User: The target is a DNA-binding transcriptional regulator from Phascolarctobacterium.

Target sequence: MLSVHERAQLVAAARLYYESNLTQAQIAQRLNVSRPSVSKMLARARELGIVHIEIRAGDEGKADLLQRLQSKYALAGGCVLTDEQDELTQAMHYLMAETTADKSLALGWGYALGEVVLKAADCSSYTQDGMVYPLIGTANFPNKGYHPDELVKIWASACGRSCYMLGCSAFPGSEEERAELESRSVYQQLLQQWQSLDAAVVSICGYPAVPDEATATRFGNALEQQKAVGSFLSYYYNQRGEFISGNNDYCMHIPLAQLRRCKKLIGIGLNAGKKALLGALATGLFTNLVVSEEQAKALLK

Starting minibinder: MEKKIFKKKFGDTEVELTLEDDRAIVTFDSDKGKLELEVDLNDRPSIEERAEEFGLTEDEQDDVADFLSSDSILEAIALLS

Here is the predicted structure of the unmutated complex.
Amino acid sequence: MLSVHERAQLVAAARLYYESNLTQAQIAQRLNVSRPSVSKMLARARELGIVHIEIRAGDEGKADLLQRLQSKYALAGGCVLTDEQDELTQAMHYLMAETTADKSLALGWGYALGEVVLKAADCSSYTQDGMVYPLIGTANFPNKGYHPDELVKIWASACGRSCYMLGCSAFPGSEEERAELESRSVYQQLLQQWQSLDAAVVSICGYPAVPDEATATRFGNALEQQKAVGSFLSYYYNQRGEFISGNNDYCMHIPLAQLRRCKKLIGIGLNAGKKALLGALATGLFTNLVVSEEQAKALLK
Amino acid sequence: MEKKIFKKKFGDTEVELTLEDDRAIVTFDSDKGKLELEVDLNDRPSIEERAEEFGLTEDEQDDVADFLSSDSILEAIALLS
């Protein structure tokens, strides 16, 4: 028979493990007990009914959703995010696990990717080898946490990787300015690393952009005329997955040819509409997709 | 942050986004009427639901949600600066 104090300890361990997603080692350190004691506490919490675990037929249906997406769109992997816990935290854990063996990892920019990366800042359970590189230059984002170099720094710190920082503008104002940025040693070294990336992670963004003037300088009216539906790394594509060229587009991002050579390109689609996701898939570049359950269902209709 | 106003027409509906500080105010304006509300740009299902309630088609709901998404706005601000 448990004392009130003993039961409270089991509840505390269970909350840290199931609600806060801490490892048993982290719980042991926090509660000042041995790791085997945490394992026994979690087992006892289940035995006593303090924790009830139910595997629904829906869990197999959600694994089925991922397999159906993979079959329909020729994906090597991905993650269908559920409402069982925070979706951003699920995406972060998926990315950590999926890229563990990838020594040369690169990150894009964007809100969805940025929010996922920020979840990693609160996590210290991963230890990995290798480098994290940016896929695109910097811009004047209102939140510094969405800058590519900052995202790379946060992710690398969270998992014990080294990071590379580019430190140049993503949007040079002219061909001459772009050529000057390209001549820099920091860019030339990054260009060499981009040729041998193991994995890249990008946010998928919808179109139309806000406002239309944001793209007019680079593209004129080409995005409207060619029916853009989405973008990633500030590359725009139509519903057939065809990339749209701009006459004044000097963006400092990984060339598509090098991105196409990546063995693993993971798209974070959490804030993108169905047309943007379908267009991204039609590019044939993505090997892995991270989407919500609702988005997965929409893509399978 | 400095006040920013963005407009775009979707079918017969004009959608206006006003950004000031940490607030996002969206206006739907058409022959059917006008609806103004504060939105969370991170909550795409909520934005799509409000567009549906105003009478937008499923395709228009998707386009409006992309127009108002945090990713689209972040990129637009970066490009205009």

All structures and effects on binding here are computed, with nothing measured in an assay.

What does the binder change R44→M do to the interaction?

Advisor: It is predicted to loosen it greatly. In the first helix, binder R44 only grazes target N271, A272 and G273, yet with methionine the binder has no reliable placement. Arginine's charge or hydrogen bonding may matter, though such light contact hardly explains the size of the loss. The starting design remains the current lead.

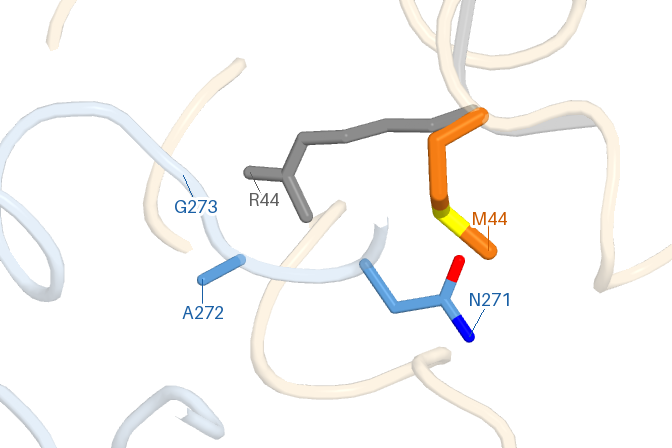
R44→M beside target N271, A272 and G273, with the old side chain gray, the new one orange and target residues blue. Only one of the repeated predictions is pictured each time, with dashes for its possible hydrogen bonds; the text goes by what most predictions agree on, which may be fewer bonds.

User: Give a verdict on F6→H/L68→I/L74→A/L79→D: tighter, looser or the same?

Advisor: Far looser, by prediction, so the variant is dropped. In the current lead, F6 rests on target P211, L74 in the third helix nestles among target G110, Y111, F141, P142 and Y146, and L79 in the tail meets target F171, A214 and R218. Binder L68 has no lasting contact. The variant finds no convincing fit, perhaps because it strips away hydrophobic surface, but no single change can be blamed.

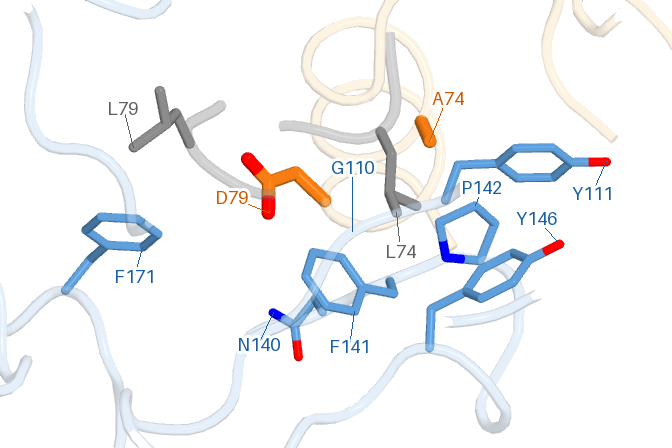
L79→D and L74→A laid onto the earlier pose, near target Y111, F141, Y146 and F171.

User: Is K8→R/S69→D/L74→K/A78→L predicted to be the better binder?

Advisor: No, predicted much worse, and the current lead stays. Binder K8, on the first strand, normally lies against target P208 and pairs with target D212. Binder S69 skims target N271, and binder A78 touches target F141. The variant cannot be placed with confidence. Putting a charge into the largely aromatic surroundings of binder L74 is a plausible cause, though it is not isolated.

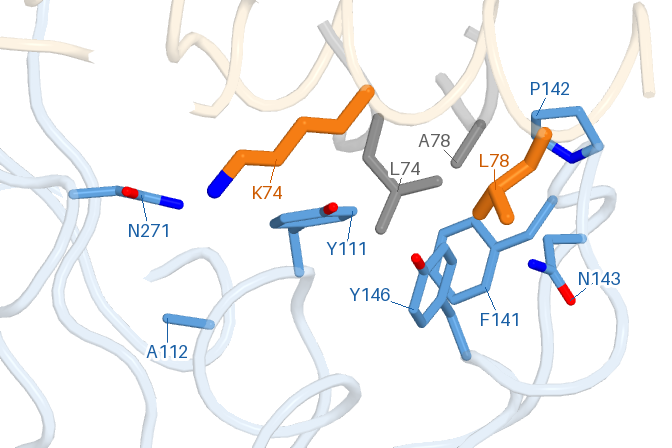
L74→K and A78→L laid onto the earlier pose, near target Y111, F141, P142 and Y146.

User: Assess whether K8→W/D71→Q/E75→H/S81→T damages binding.

Advisor: It does; predicted binding suffers badly, and nothing is kept. In the binder's third helix, D71 hydrogen-bonds to target N271 and the backbone of target Y111 and A112, while E75 bonds to target S234 and Y236. Binder S81 touches target N140. The variant gives up both acids and the charge of K8, and no dependable arrangement emerges to show which loss matters.

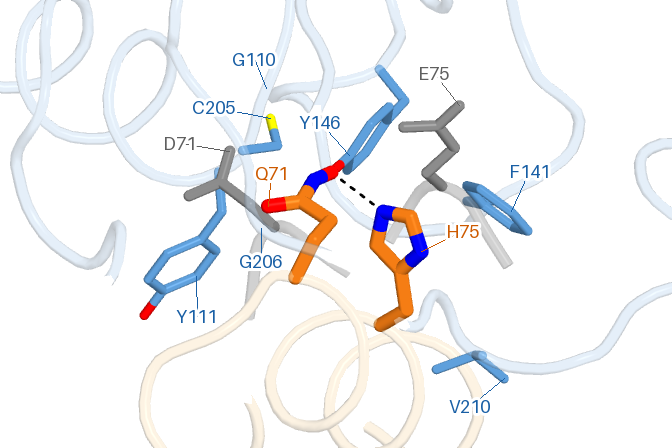
D71→Q and E75→H with target Y111, F141, Y146 and C205.

User: What does I25→T do to the interaction?

Advisor: Nothing notable; the modelled interaction holds. Neither isoleucine nor threonine at this position on the binder's third strand keeps contact with the target, which probably explains the tolerance. The current lead retains I25.

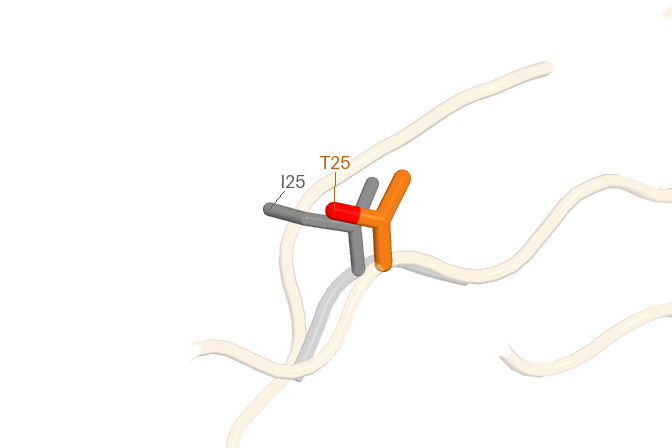
I25→T, with no target residue close enough to draw.

User: Tighter, looser or the same for N42→F/P45→K/D62→E/F67→Y?

Advisor: Tighter, by prediction, and this becomes the current lead. In a binder loop, F42 trades asparagine's hydrogen bond to target Y111 for broader packing against target L88, Y111, A112, E115 and N271. In the first helix, K45 forms a salt bridge with target E294, where proline had no stable contact.

In the second helix, D62 touched only target G273, whereas the longer E62 also hydrogen-bonds to the backbone of target K274 and K275. Binder F67 merely brushed the target, but Y67 lies along target P208, A209 and V210, with a backbone-to-backbone hydrogen bond to P208. Elsewhere, binder E75 gains a salt bridge with target R218, and binder D71 loses its bond to target N271. The credit belongs to the changes as a group.

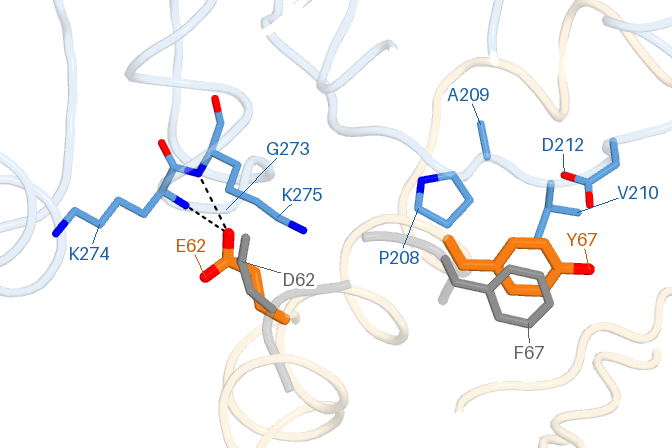
F67→Y and D62→E with target P208, A209, V210, G273, K274 and K275.

User: Is M1→R/F6→A/S72→R/A76→L predicted to bind better?

Advisor: No, predicted far worse, so the current lead stands. Binder position 1 loses target P142, and position 6 loses target V210 and P211. Binder S72 touched target A209 and bonded to the backbone of target V210; R72 instead meets target Y207 and forms a salt bridge with target D212. Binder position 76 moves from target P211 to A214. The binder shifts, and its E62 and D66 lose contacts around target G273. The new salt bridge apparently cannot repay these losses.

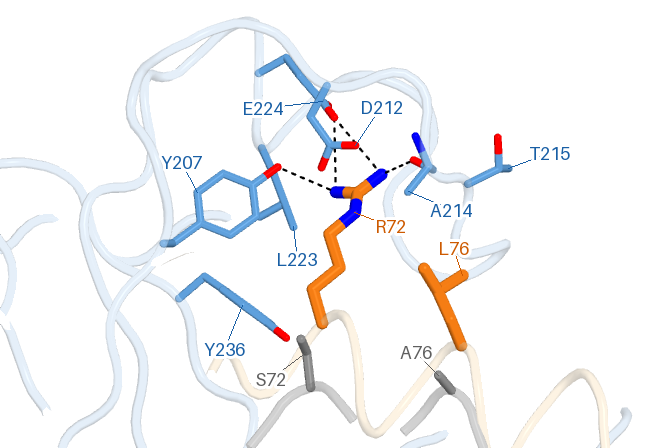
S72→R and A76→L with target Y207, D212 and A214.

User: Does E75→M damage binding?

Advisor: It doesn't; predicted binding improves, and M75 joins the current lead. Binder E75 had a salt bridge with target R218 and hydrogen bonds to target S234 and Y236. Methionine gives those up, keeps target F171 and adds contact with target D212. Binder L79 gains target D212 and E213, while binder K8 loses its salt bridge. Possibly the glutamate's polar bonds did not repay the cost of taking its charge out of water, a cost methionine avoids.

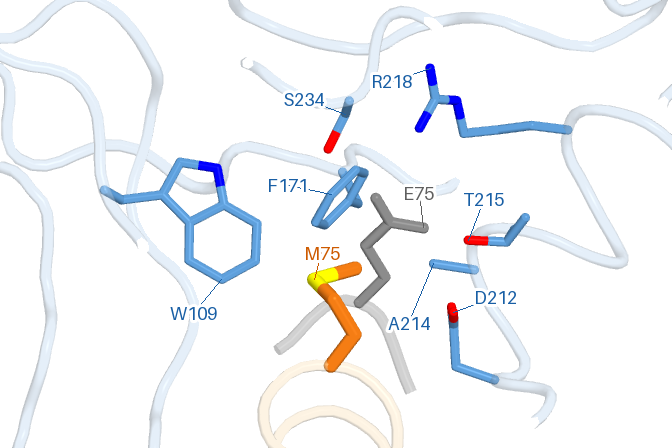
E75→M with target F171, D212, R218 and S234.

User: Say what D66→E does to the interaction.

Advisor: It loosens it sharply in the prediction, so D66 stays. This aspartate in the binder's second helix sits against target G206 and hydrogen-bonds to the backbone of target G273. Glutamate yields no trustworthy pose. Since the charge is unchanged, the likely problem is extra length in a close fit against the target's backbone.

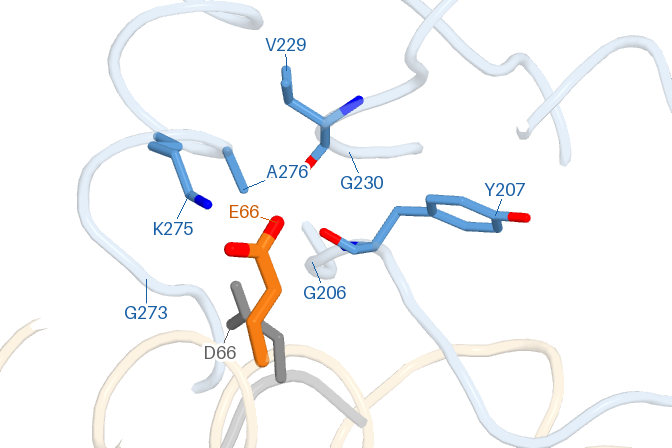
D66→E laid onto the earlier pose, near target G206, Y207 and G273.

User: What is the verdict on D71→L?

Advisor: Much looser, as computed, and it is not kept. Binder D71 touches target G110 and C205 and hydrogen-bonds to the backbone of target Y111. Leucine's side chain is similarly branched but cannot make that bond, which may be why the variant has no clear placement.

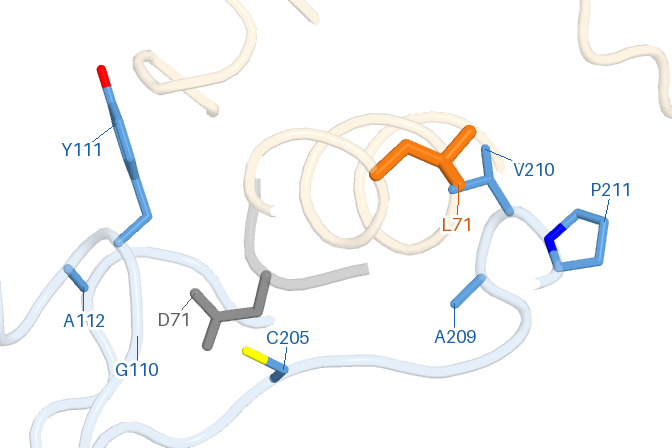
D71→L laid onto the earlier pose, near target G110, Y111, A112 and C205.

User: Is R44→F/E62→D/S72→M/L74→W expected to be the better binder?

Advisor: No, it is expected to be far worse, leaving the current lead in place. There, R44 lies against target N271 and A272, E62 bonds to the backbone of target K274 and K275, S72 touches target A209, and L74 meets target F141 and Y146. The variant has no credible bound position. Losing arginine, shortening the acid or adding bulk could each contribute.

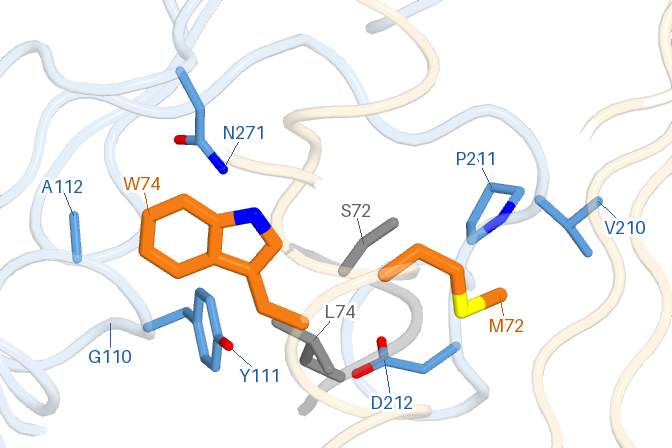
L74→W and S72→M with target Y111, V210, P211 and D212.

User: Assess whether R44→Q harms binding.

Advisor: It does; modelled binding suffers severely, and R44 stays. The arginine's contact with target N271 and A272 gives way to an uncertain pose. Glutamine can hydrogen-bond but is shorter and neutral, so polarity alone seems insufficient here.

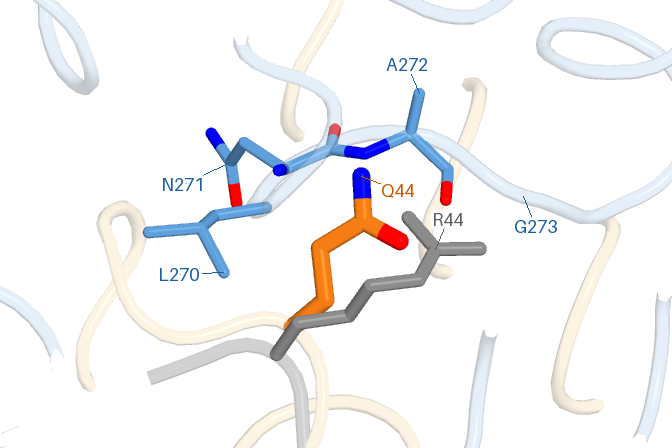
R44→Q laid onto the earlier pose, near target L270, N271, A272 and G273.

User: How does S72→F affect the interaction?

Advisor: It is predicted to tighten it, and this variant becomes the current lead. In the binder's third helix, serine touched target A209, whereas phenylalanine lies against target F141 and D212. The binder resettles: its K8 pairs with target E224, its F10 meets target P208, and its S69 makes a backbone hydrogen bond to target N271. Binder S70 lets go of target Y111 and N271, and binder L74 of target Y146. Ring-to-ring packing plausibly helps, though the gain may also come from the shift.

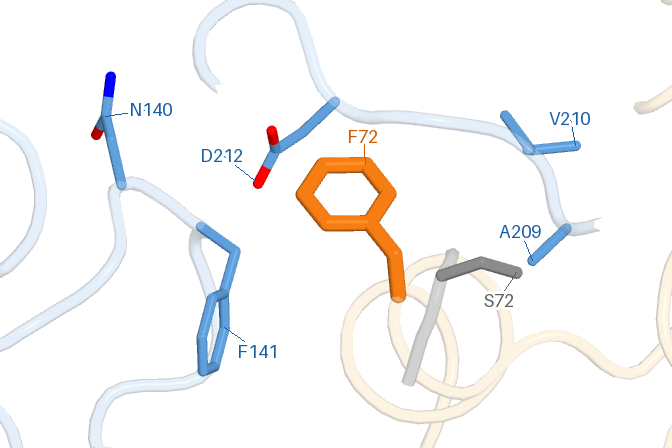
S72→F with target F141, A209, V210 and D212.

User: Tighter, looser or the same with Y67→I?

Advisor: Far looser, the prediction says, so Y67 is retained. The tyrosine runs along target P208, A209 and V210 and shares a backbone hydrogen bond with P208. Isoleucine leaves the pose unresolved. It has the same backbone groups, so the loss probably reflects replacing a broad ring with a shorter, branched side chain.

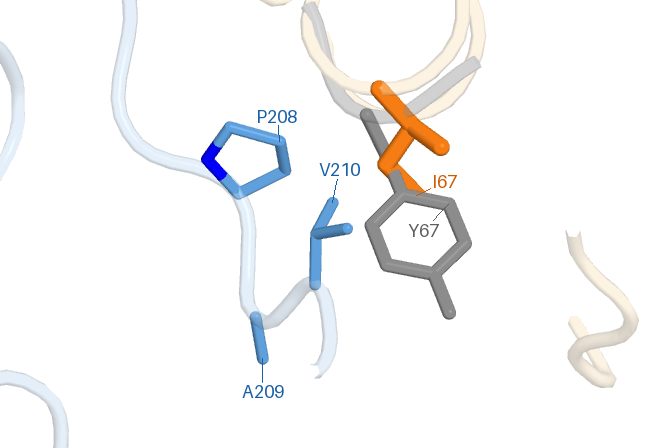
Y67→I with target P208, A209 and V210.

User: Is F10→Y predicted to make a better binder?

Advisor: No, predicted much worse, and F10 stays. On the binder's first strand, phenylalanine rests on target P208, but tyrosine holds no contact. The binder shifts, losing the salt bridges from its K8 to target E224 and its D63 to target K275, although its E62 and S70 gain contacts. The added hydroxyl may be hard to accommodate beside the proline.

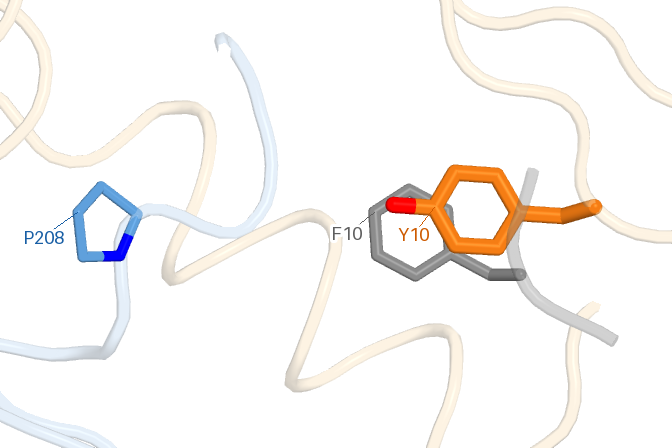
F10→Y with target P208.

User: Does K8→A damage binding?

Advisor: It does; computed binding falls steeply, and K8 is kept. Lysine lies against target P208 and pairs with target E224, while alanine reaches neither. Binder M75 also loses target W109, and binder A78 its backbone bond to target N143. Gains elsewhere, such as binder F72 meeting target W109, seem not to replace lysine's reach and charge.

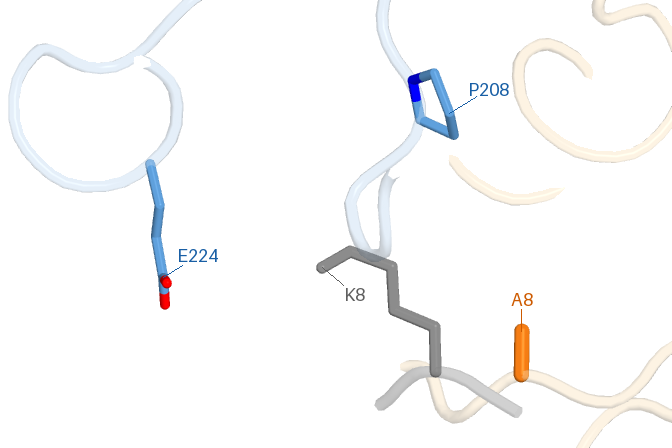
K8→A with target P208 and E224.

User: What does R44→M do to the interaction in the current lead?

Advisor: It is again predicted to loosen it greatly, so R44 stays. Here the arginine hydrogen-bonds to target N271 and lies against N271 and A272. Methionine offers a long, flexible chain without the charged tip, and gives no reliable pose, suggesting that the tip matters.

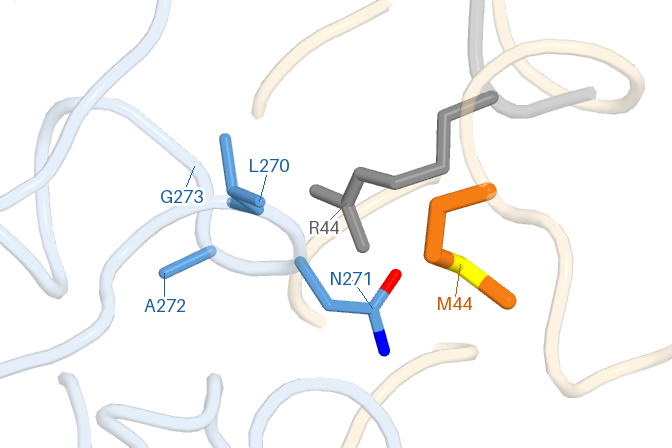
R44→M with target L270, N271, A272 and G273.

User: Which design is best overall?

Advisor: The one carrying N42→F/P45→K/D62→E/F67→Y/S72→F/E75→M. It is predicted to bind far better than the start, with a confidently modelled interface.

Its sequence: MEKKIFKKKFGDTEVELTLEDDRAIVTFDSDKGKLELEVDLFDRKSIEERAEEFGLTEDEQEDVADYLSSDFILMAIALLS

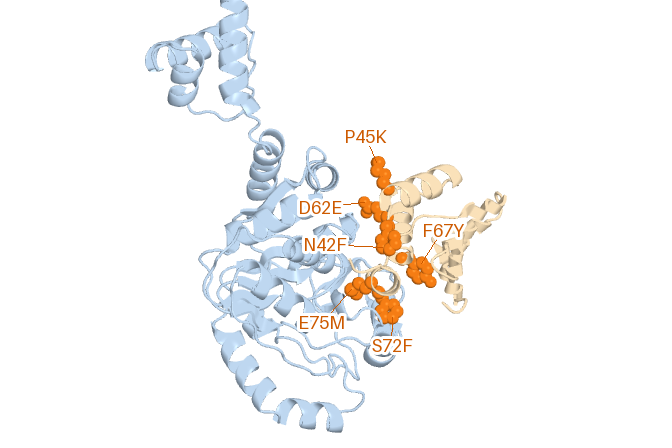
The whole final complex, with the target pale blue, the binder pale orange and side chains that differ from the start as orange spheres.

User: What does this target want from a binder?

Advisor: The predictions favor closely fitted polar groups alongside hydrophobic packing. On the polar side, they favor binder R44 at target N271 and A272, binder D66 and D71 at the backbone of target G273 and Y111 respectively, and binder K8 across target P208 to E224.

For packing, they favor binder F10 and Y67 around target P208, binder F72 against target F141, and binder M75, which ends up among target W109, Y111, F141 and Y146. Binder F42, K45 and E62 are supported only as part of a group, and K45 has no contact in the final model. Leucine at binder position 74 looks worth keeping, though it is never changed alone.

The predictions disfavor removing the binder's charge at 8, 44 or 71, lengthening the acid at 66, adding a hydroxyl at 10 and losing the ring at 67. They also caution against judging a change by chemistry alone: a conservative swap can be very costly, while giving up a salt bridge, as at 75, can help.